The binder, an antibody Fv, covered a largely helical surface of a KTSC domain-containing protein, together with an adjoining loop and part of a strand.

Target: MNIKEVTVRLAMIIQEMDTEVYNMVIRDRKDKTKLSSITLNQVVTFSFIEADENPKYTVKFMGEYVYVGYSLSPVLRQAVKYAQEYADNRAHYNKYRNSI

Starting heavy chain (HC) and light chain (LC): VH: QVQLQESGPGLVKPSETLSLTCTVSGGSISISTNLWGWIRQPPGKGLEWIGSIYGSGSTNYNPSLKSRVTISVDTSKNQFSLKMNSMTAADTAVYYCARLHIIPGISDPSQYNFIFVYWGQGTLVTVSS VL: QSALTQPPSVSGAPGQRVAISCTGSSAIIGDDNYVHWYQQLPRTAPKLLIYGDSIRRSGVPDRFSGSQSGTSASLVITGLQPEDEADYFCQSWDRNLSAGVFGTGTKVTVL

Co-folded model of the target and the binder:
């Protein structure tokens, strides 16, 4: 699975789930043995290694691992779910960040 | 599922303004990052993208039409609209509204592409005196 | 004229394979861009068939496939069926014009 195809599939899921994504940062690696990632709303990071035949897909939310799997679509949907939770509760999360 | 329906006059006189409305169901225009658009197809010809609008109200227009086109949203009615000034016979076409999905570029994230995922049924607009 | 060129027509008998090319400049078709395909049945709106060069939309039969190489993209229909008789359009983004661009369209005729 390459980052180009993952990006397209993720974009479709974001919009099918009506998720408010303000920011998408793609880390495409020339070295495909290194971790590639897509970060949503600055707080959700989906990651995998393109060179792996059976990649381990991971989701971080606000720096903590929250989901791991080997099936692309379920893990992408989890990343979008966390991005949606952040967007729905933005005032709460922004208030917390501003108080630090 | 998202459904879109165009409404407006089927006949417009030359030099007058076309005004069309797209009513959306099964999806929300109020989500600021959702993208909506207009496409037209002259009879027996190809497709032309007219422009797009985010739920936030931010617009992007086909440069060839930009001087004549205004797209707007009405989030309270879950609708978005097309106005096209100075209509001529060359503007006779089937007009479609659509929900668009955007994909950023990999090497240059400021470059992007979009996909016309859900289409309305289309409405024929004839420009005739 | 459109910056994405397709053959005006292709034809095949039921069960045969047909291919539709879509050719453009590197500003429209390339490594950092995507080609999408739409089917338009007679007197209906277009519908999304293939997106991101090769990804079939849910519900699209696997006899439809898409690919991209260099500045060209292709839609292939295997096992051609009578209901596949339609117009087919490729679509991409032109980075120089900052505009969505549709191909010239291809009529597929089932003999």
């Amino acid at each position: 699975m390459n980052i180009k195809e993952v990006t397209v599939r993720l974009a479709m899921i974001i919009q099918e789930m009506d998720t408010e994504v303000y920011n998408m940062v793609i880390r495409d690696r020339k070295d495909k043995t290194k971790l590639s990632s897509i970060t949503l709303n600055q707080v959700v990071t989906f990651s995998f290694i393109e060179a792996d035949e059976n990649p381990k897909y991971t989701v971080k939310f606000m720096g903590e691992y929250v989901y791991v799997g080997y099936s692309l679509s379920p893990v992408l949907r989890q990343a979008v779910k966390y991005a949606q939770e952040y967007a729905d509760n933005r005032a709460h999360y922004n208030k917390y960040r501003n108080s630090i | 599922q998202v459904q879109l329906q165009e409404s407006g006059p089927g006949l417009v006189k030359p030099s007058e303004t076309l005004s069309l409305t797209c009513t959306v169901s099964g999806g929300s225009i109020s989500i600021s990052t959702n993208l909506w658009g207009w496409i037209r197809q002259p009879p027996g010809k190809g497709l032309e993208w007219i422009g797009s609008i985010y739920g936030s109200g931010s617009t992007n227009y086909n440069p060839s039409l930009k001087s004549r086109v205004t797209i707007s949203v009405d989030t309270s009615k879950n609708q978005f609209s097309l106005k096209m000034n100075s209509m001529t016979a060359a503007d006779t076409a089937v007009y479609y509204c659509a929900r668009l999905h955007i994909i950023p570029g990999i090497s240059d994230p400021s470059q992007y592409n979009f996909i016309f995922v859900y289409w309305g049924q289309g409405t024929l607009v004839t420009v005739s005196s | 004229q459109s910056a994405l060129t397709q053959p005006p027509s292709v034809s095949g008998a039921p069960g045969q394979r047909v291919a539709i090319s879509c050719t453009g400049s590197s500003a429209i078709i390339g490594d950092d861009n995507y080609v999408h395909w739409y089917q338009q049945l007679p007197r209906t709106a277009p519908k999304l068939l293939i997106y991101g060069d090769s990804i079939r939309r849910s519900g699209v039969p696997d006899r439809f496939s898409g690919s991209q190489s260099g500045t060209s993209a292709s839609l292939v229909i295997t096992g051609l069926q009578p209901e596949d008789e339609a117009d087919y359009f490729c679509q991409s983004w032109d980075r120089n014009l900052s505009a969505g661009v549709f191909g010239t369209g291809t009529k597929v005729t089932v003999l």

All structures and outcomes were computed, with effects on binding predicted from modelled interfaces and never measured. Numbering runs sequentially along each chain, not by an antibody scheme, and residues without HC or LC belong to the target.

The helix presented hydrophobic V8, A11 and M12 between K4 at one end and Q15 and E16 at the other, followed by acidic D18 and E20 in the loop. Each candidate was compared with the parent, the best design up to that point.

## Candidate 1: HC 32 and LC 34

The substitutions were S to K at HC position 32 and Y to K at LC position 34. HC S32 had hydrogen-bonded to E20, while LC Y34 had lain against K4 and V8 and bonded to the K4 backbone. The candidate ranked lower. Neither lysine found a steady partner, and the binder shifted, loosening contacts with T7, Q15 and I26. A positive charge near K4 may have been unfavorable, though either substitution could have been responsible.

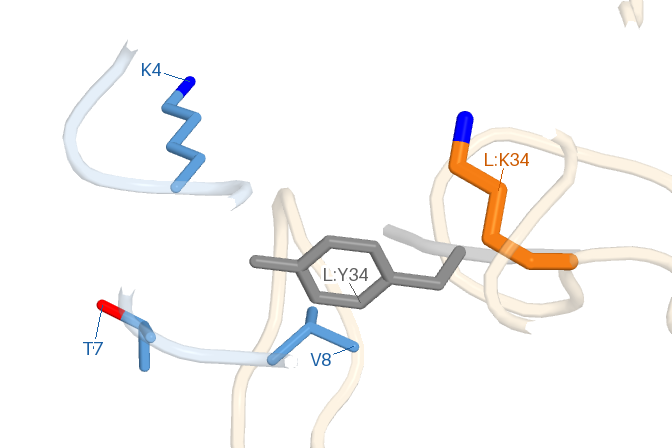
LC Y34K near K4, T7 and V8, with the old side chain gray, the new one orange and target residues blue. The close-ups each come from a single predicted structure, whose polar contacts are dashed; the text follows the consensus of the predictions, so the two can differ.

## Candidate 2: HC 33 and 104

T became D at HC position 33, which had grazed T19 through Y22, and P became V at HC position 104, which had rested on M24. This pair ranked far lower, and the model could not place the binder reliably. Aspartate may have been repelled by E20, or CDR-H3 may have needed proline's rigidity.

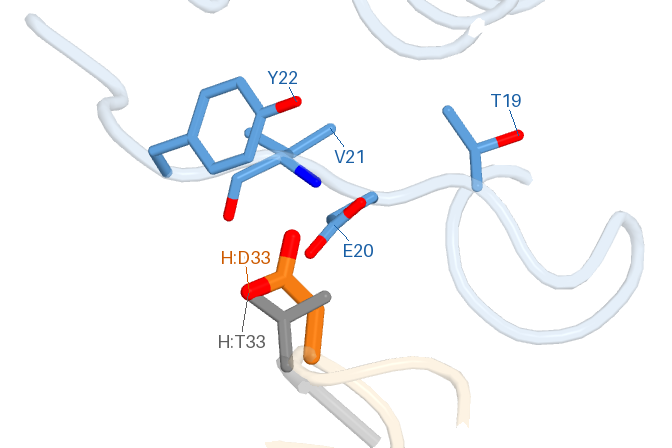
HC T33D, laid onto the parent's pose, beside T19, E20, V21 and Y22.

## Candidate 3: HC 102 and 106

Two CDR-H3 residues went from I to V, at HC positions 102 and 106. The first had only brushed A11, and the second had contacted K4, T7, I26 and D28. By the model, the candidate was more likely to bind, and it became the parent. HC V102 made a backbone hydrogen bond to Q15, HC V106 kept its partners except I26, and HC P104 reached T7. Smaller side chains perhaps let the loop settle closer, though their separate effects were unknown.

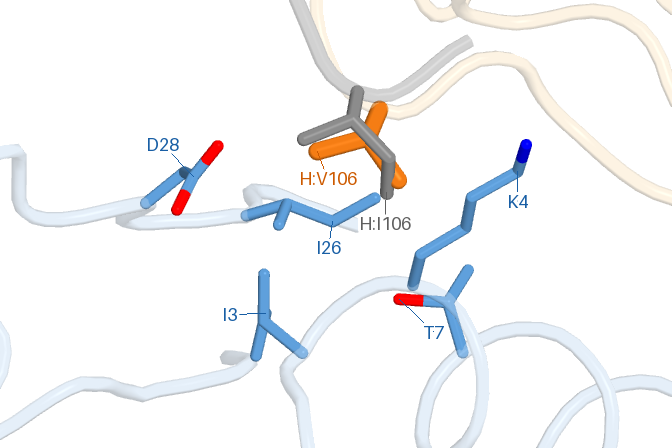
HC I106V among I3, K4, T7, I26 and D28.

## Candidate 4: LC 51

The sole substitution was Y to E at LC position 51, a framework residue that had covered V8 and M12. The ranking fell sharply. Glutamate still touched M12 but not V8, and HC V117 lost M12. A carboxylate was probably a poor replacement for an aromatic ring over this hydrophobic patch.

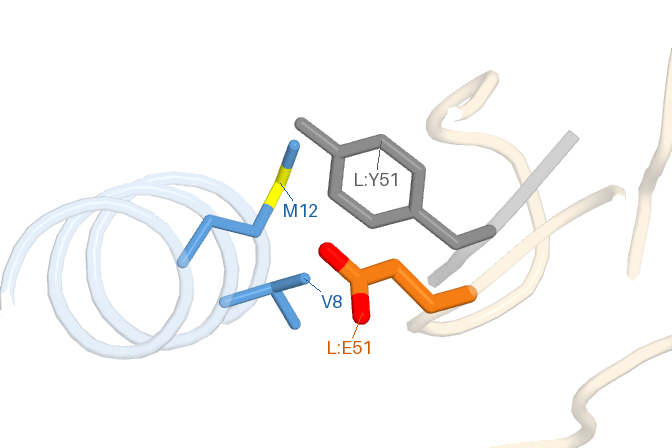
LC Y51E beside V8 and M12.

## Candidate 5: HC 99 and 100

R to N at HC position 99 came with L to K at HC position 100. The arginine had formed a salt bridge with D18 and a hydrogen bond to the Q15 backbone, whereas the leucine had scarcely met Q15. The model judged this candidate much less likely to bind and gave it no dependable placement. Short, neutral asparagine could not supply the salt bridge, a plausible cause, although the lysine may also have disturbed the loop.

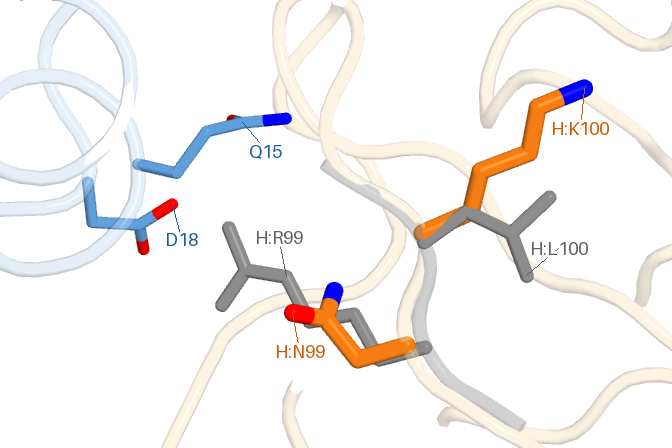
HC R99N and L100K near Q15 and D18.

## Candidate 6: HC 100 and 117

This candidate carried L to S at HC position 100, at the fringe of Q15, and V to L at HC position 117, which had sat against M12. It ranked far below the parent. Both new residues kept those contacts, but HC H101 and HC Y118 lost the hold they had on E16 in the parent, and HC V106 lost T7. The damage seemed indirect, perhaps a change in the shape of CDR-H3.

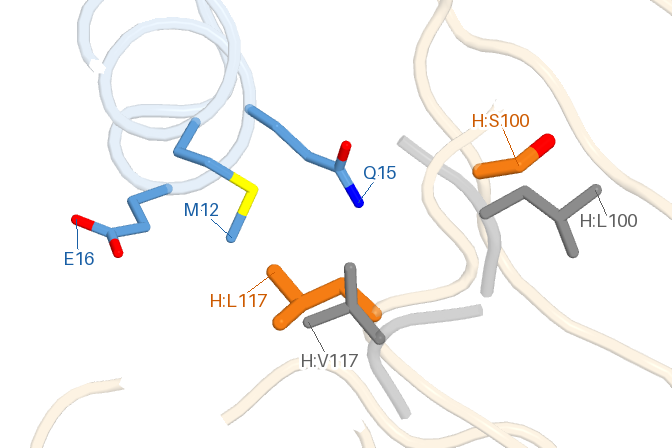
HC V117L and L100S with M12, Q15 and E16.

## Candidate 7: HC 34 and 99

The substitutions were N to H at HC position 34 and R to K at HC position 99. Both old residues had bonded to D18, the arginine also to the Q15 backbone. The candidate ranked lower. Histidine lay against D18 and bonded to the T19 backbone, while lysine merely rested on Q15. The salt bridge was gone, as were the bonds from HC V102 to Q15 and HC Y118 to E16. Positive charge alone apparently did not replace arginine's reach and multiple hydrogen-bond donors, though the histidine may have contributed.

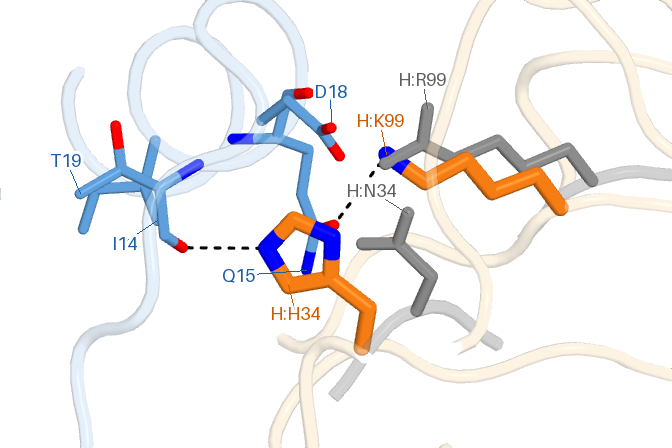
HC N34H and R99K near I14, Q15, D18 and T19.

## Candidate 8: HC 118 and LC 30

Y to W at HC position 118 was paired with G to N at LC position 30. The tyrosine had leaned on E16 and hydrogen-bonded to it, and the glycine had skimmed K4. The ranking was essentially unchanged, and the parent stayed. Tryptophan made no lasting target contact, asparagine remained peripheral, and LC Y34 regained its bond to the K4 backbone. The E16 bond was either dispensable or offset by that gain.

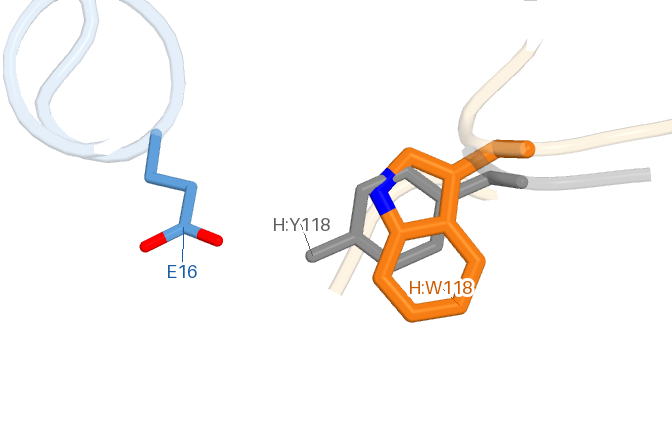
HC Y118W near E16.

## Candidate 9: HC 104 and LC 52

P became T at HC position 104, which had contacted T7, and G became S at LC position 52, which had just reached V8. The candidate ranked much lower, with no trustworthy binding arrangement. Both replacements of this proline had now fared badly, suggesting that it shaped the loop, but neither came alone. Serine might also have crowded the space beside V8.

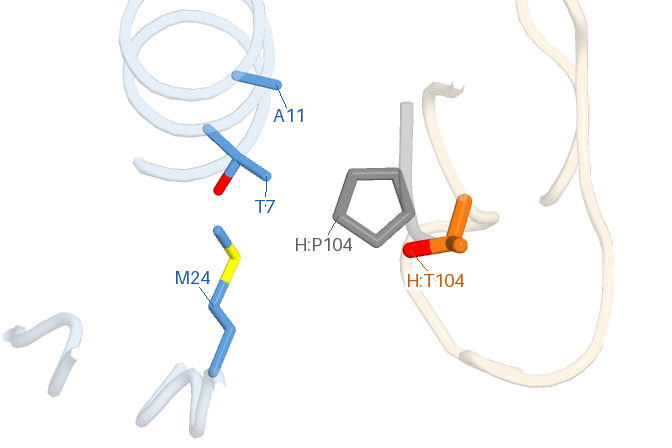
HC P104T, laid onto the parent's pose, near T7, A11 and M24.

## Candidate 10: HC 103

I to V at HC position 103 shortened a side chain that had rested on V8. This candidate ranked higher and replaced the parent. Valine touched both V8 and A11, and hydrogen bonds returned from HC S32 to E20 and from LC Y34 to the K4 backbone, although LC I55 left V8. One carbon fewer probably allowed a closer fit against the helix.

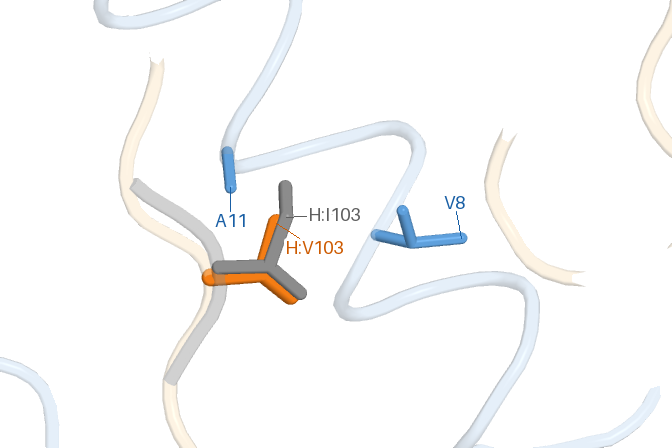
HC I103V beside V8 and A11.

## Candidate 11: HC 117

V to L at HC position 117, a contact of M12, was now tested alone. By the model, binding became far less likely. Leucine reached Q15 as well as M12, but HC H101 moved from M12 and E16 toward A11, and the HC R99 bond switched from the backbone of Q15 to its side chain. The longer residue appeared to displace its neighbors, which could also account for candidate 6.

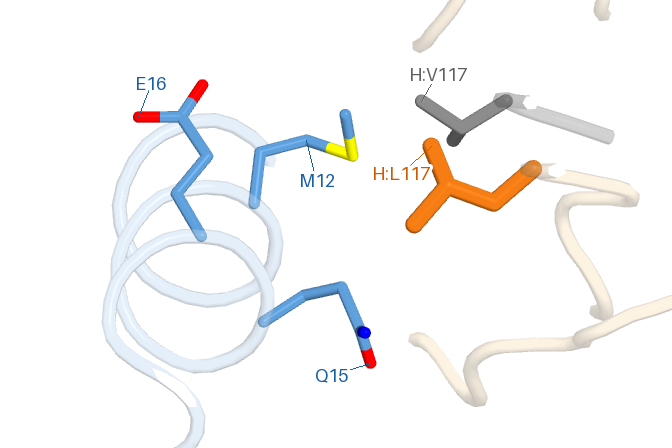
HC V117L with M12, Q15 and E16.

## Candidate 12: HC 101 and LC 95

The substitutions were H to Y at HC position 101, which had spanned M12, Q15 and E16, and R to I at LC position 95, which had no steady target partner. The candidate ranked about level with the parent and was not kept. Tyrosine retained all three contacts and hydrogen-bonded to E16, while the isoleucine stayed clear of the target. HC V117 lost M12 and HC Y118 stopped leaning on E16, so gains and losses may have cancelled.

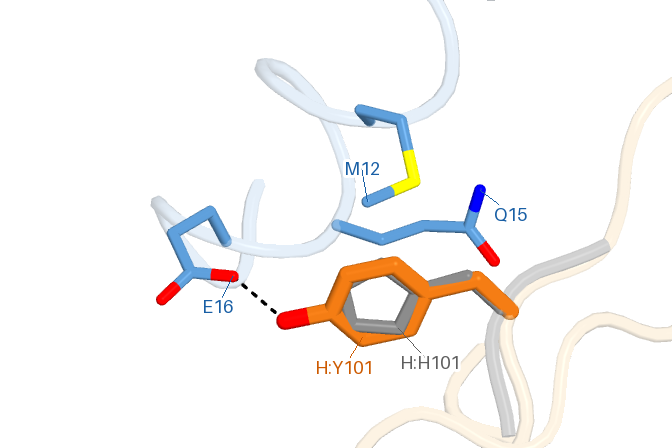
HC H101Y against M12, Q15 and E16.

## Candidate 13: HC 102 and 105

V to T at HC position 102 accompanied G to L at HC position 105. The valine backbone had bonded to Q15, and the glycine had grazed I26. The pair ranked higher and was carried forward. Threonine preserved the backbone bond, leucine had no consistent target contact, and HC V103 added T7. These small differences did not clearly explain the gain or show which substitution produced it.

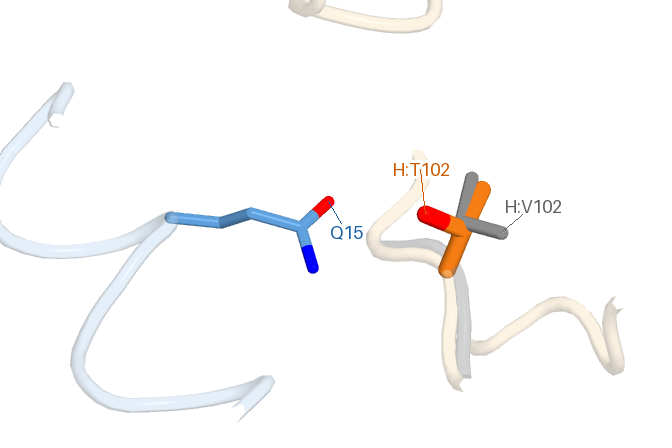
HC V102T beside Q15.

## Candidate 14: HC 118

Y to T at HC position 118 replaced the ring that had touched and bonded to E16. This one ranked lower. Threonine did not engage the target, HC H101 slid from M12 and E16 toward A11, and HC T102 lost its Q15 bond. Since tryptophan had also given up E16 without an overall penalty in candidate 8, aromatic bulk supporting the loop may have mattered more than the hydrogen bond.

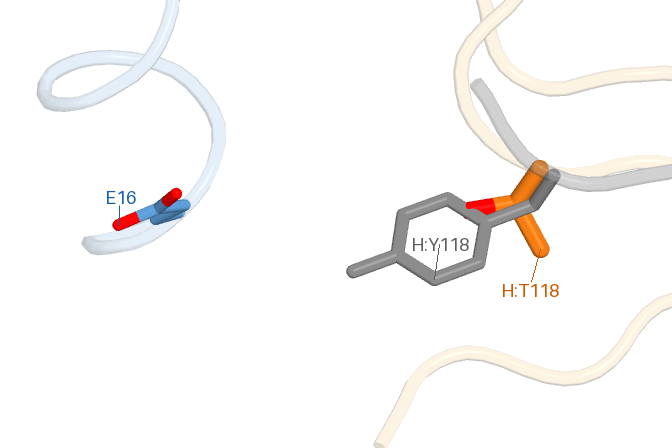
HC Y118T near E16.

## Candidate 15: LC 34 and 57

Y became R at LC position 34, and R became H at LC position 57. The tyrosine had covered K4 and V8 and bonded to the K4 backbone, while the arginine had lightly touched E16. The candidate ranked far lower, and its position on the target was uncertain. As in candidate 1, a cation had replaced the ring beside K4, suggesting repulsion and lost packing, but again a second substitution clouded the cause.

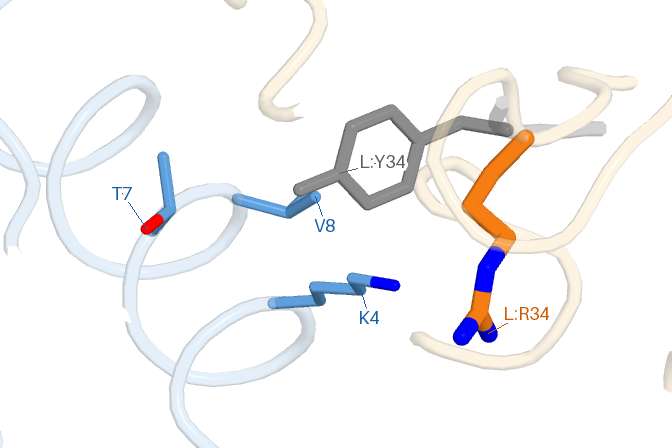
LC Y34R near K4, T7 and V8.

## The final design and the target's preferences

Candidate 13 was the best overall, ranking far above the start with a confidently predicted interface. Its net substitutions all lay in CDR-H3: I to T at HC position 102, I to V at 103 and 106, and G to L at 105.

Final sequences: VH: QVQLQESGPGLVKPSETLSLTCTVSGGSISISTNLWGWIRQPPGKGLEWIGSIYGSGSTNYNPSLKSRVTISVDTSKNQFSLKMNSMTAADTAVYYCARLHTVPLVSDPSQYNFIFVYWGQGTLVTVSS VL: QSALTQPPSVSGAPGQRVAISCTGSSAIIGDDNYVHWYQQLPRTAPKLLIYGDSIRRSGVPDRFSGSQSGTSASLVITGLQPEDEADYFCQSWDRNLSAGVFGTGTKVTVL

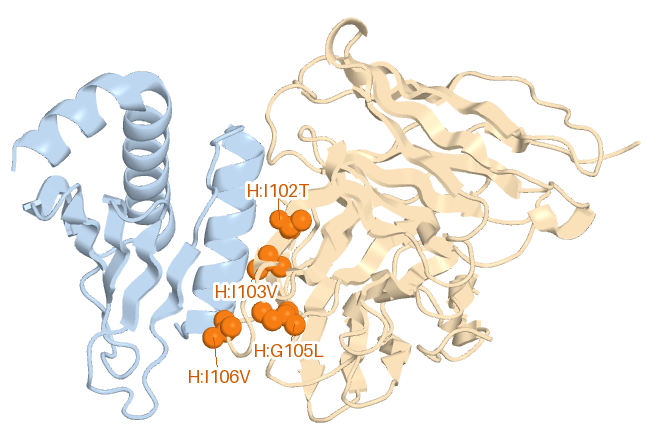
The final complex, with the target pale blue, the binder pale orange and side chains differing from the start as orange spheres.

The predictions favored compact, branched side chains against the helix: valine at HC 103 over T7, V8 and A11, valine at HC 117 on M12 and, on paired evidence, valine at HC 106 and threonine at HC 102. They also favored aromatic rings at LC 51 over V8 and M12 and at HC 118 beside E16, while HC 101 accommodated histidine or tyrosine.

Polar contacts held both ends. HC R99 and HC N34 engaged D18, and HC S32 met E20, while K4 was bound by LC D53, LC Y34 and the backbones of LC D31 and LC N33. The clearest things to avoid were glutamate at LC 51, leucine at HC 117 and threonine at HC 118. Less certainly, because those substitutions came in pairs, the predictions argued against replacing HC R99 or HC P104, or putting a positive charge at LC 34.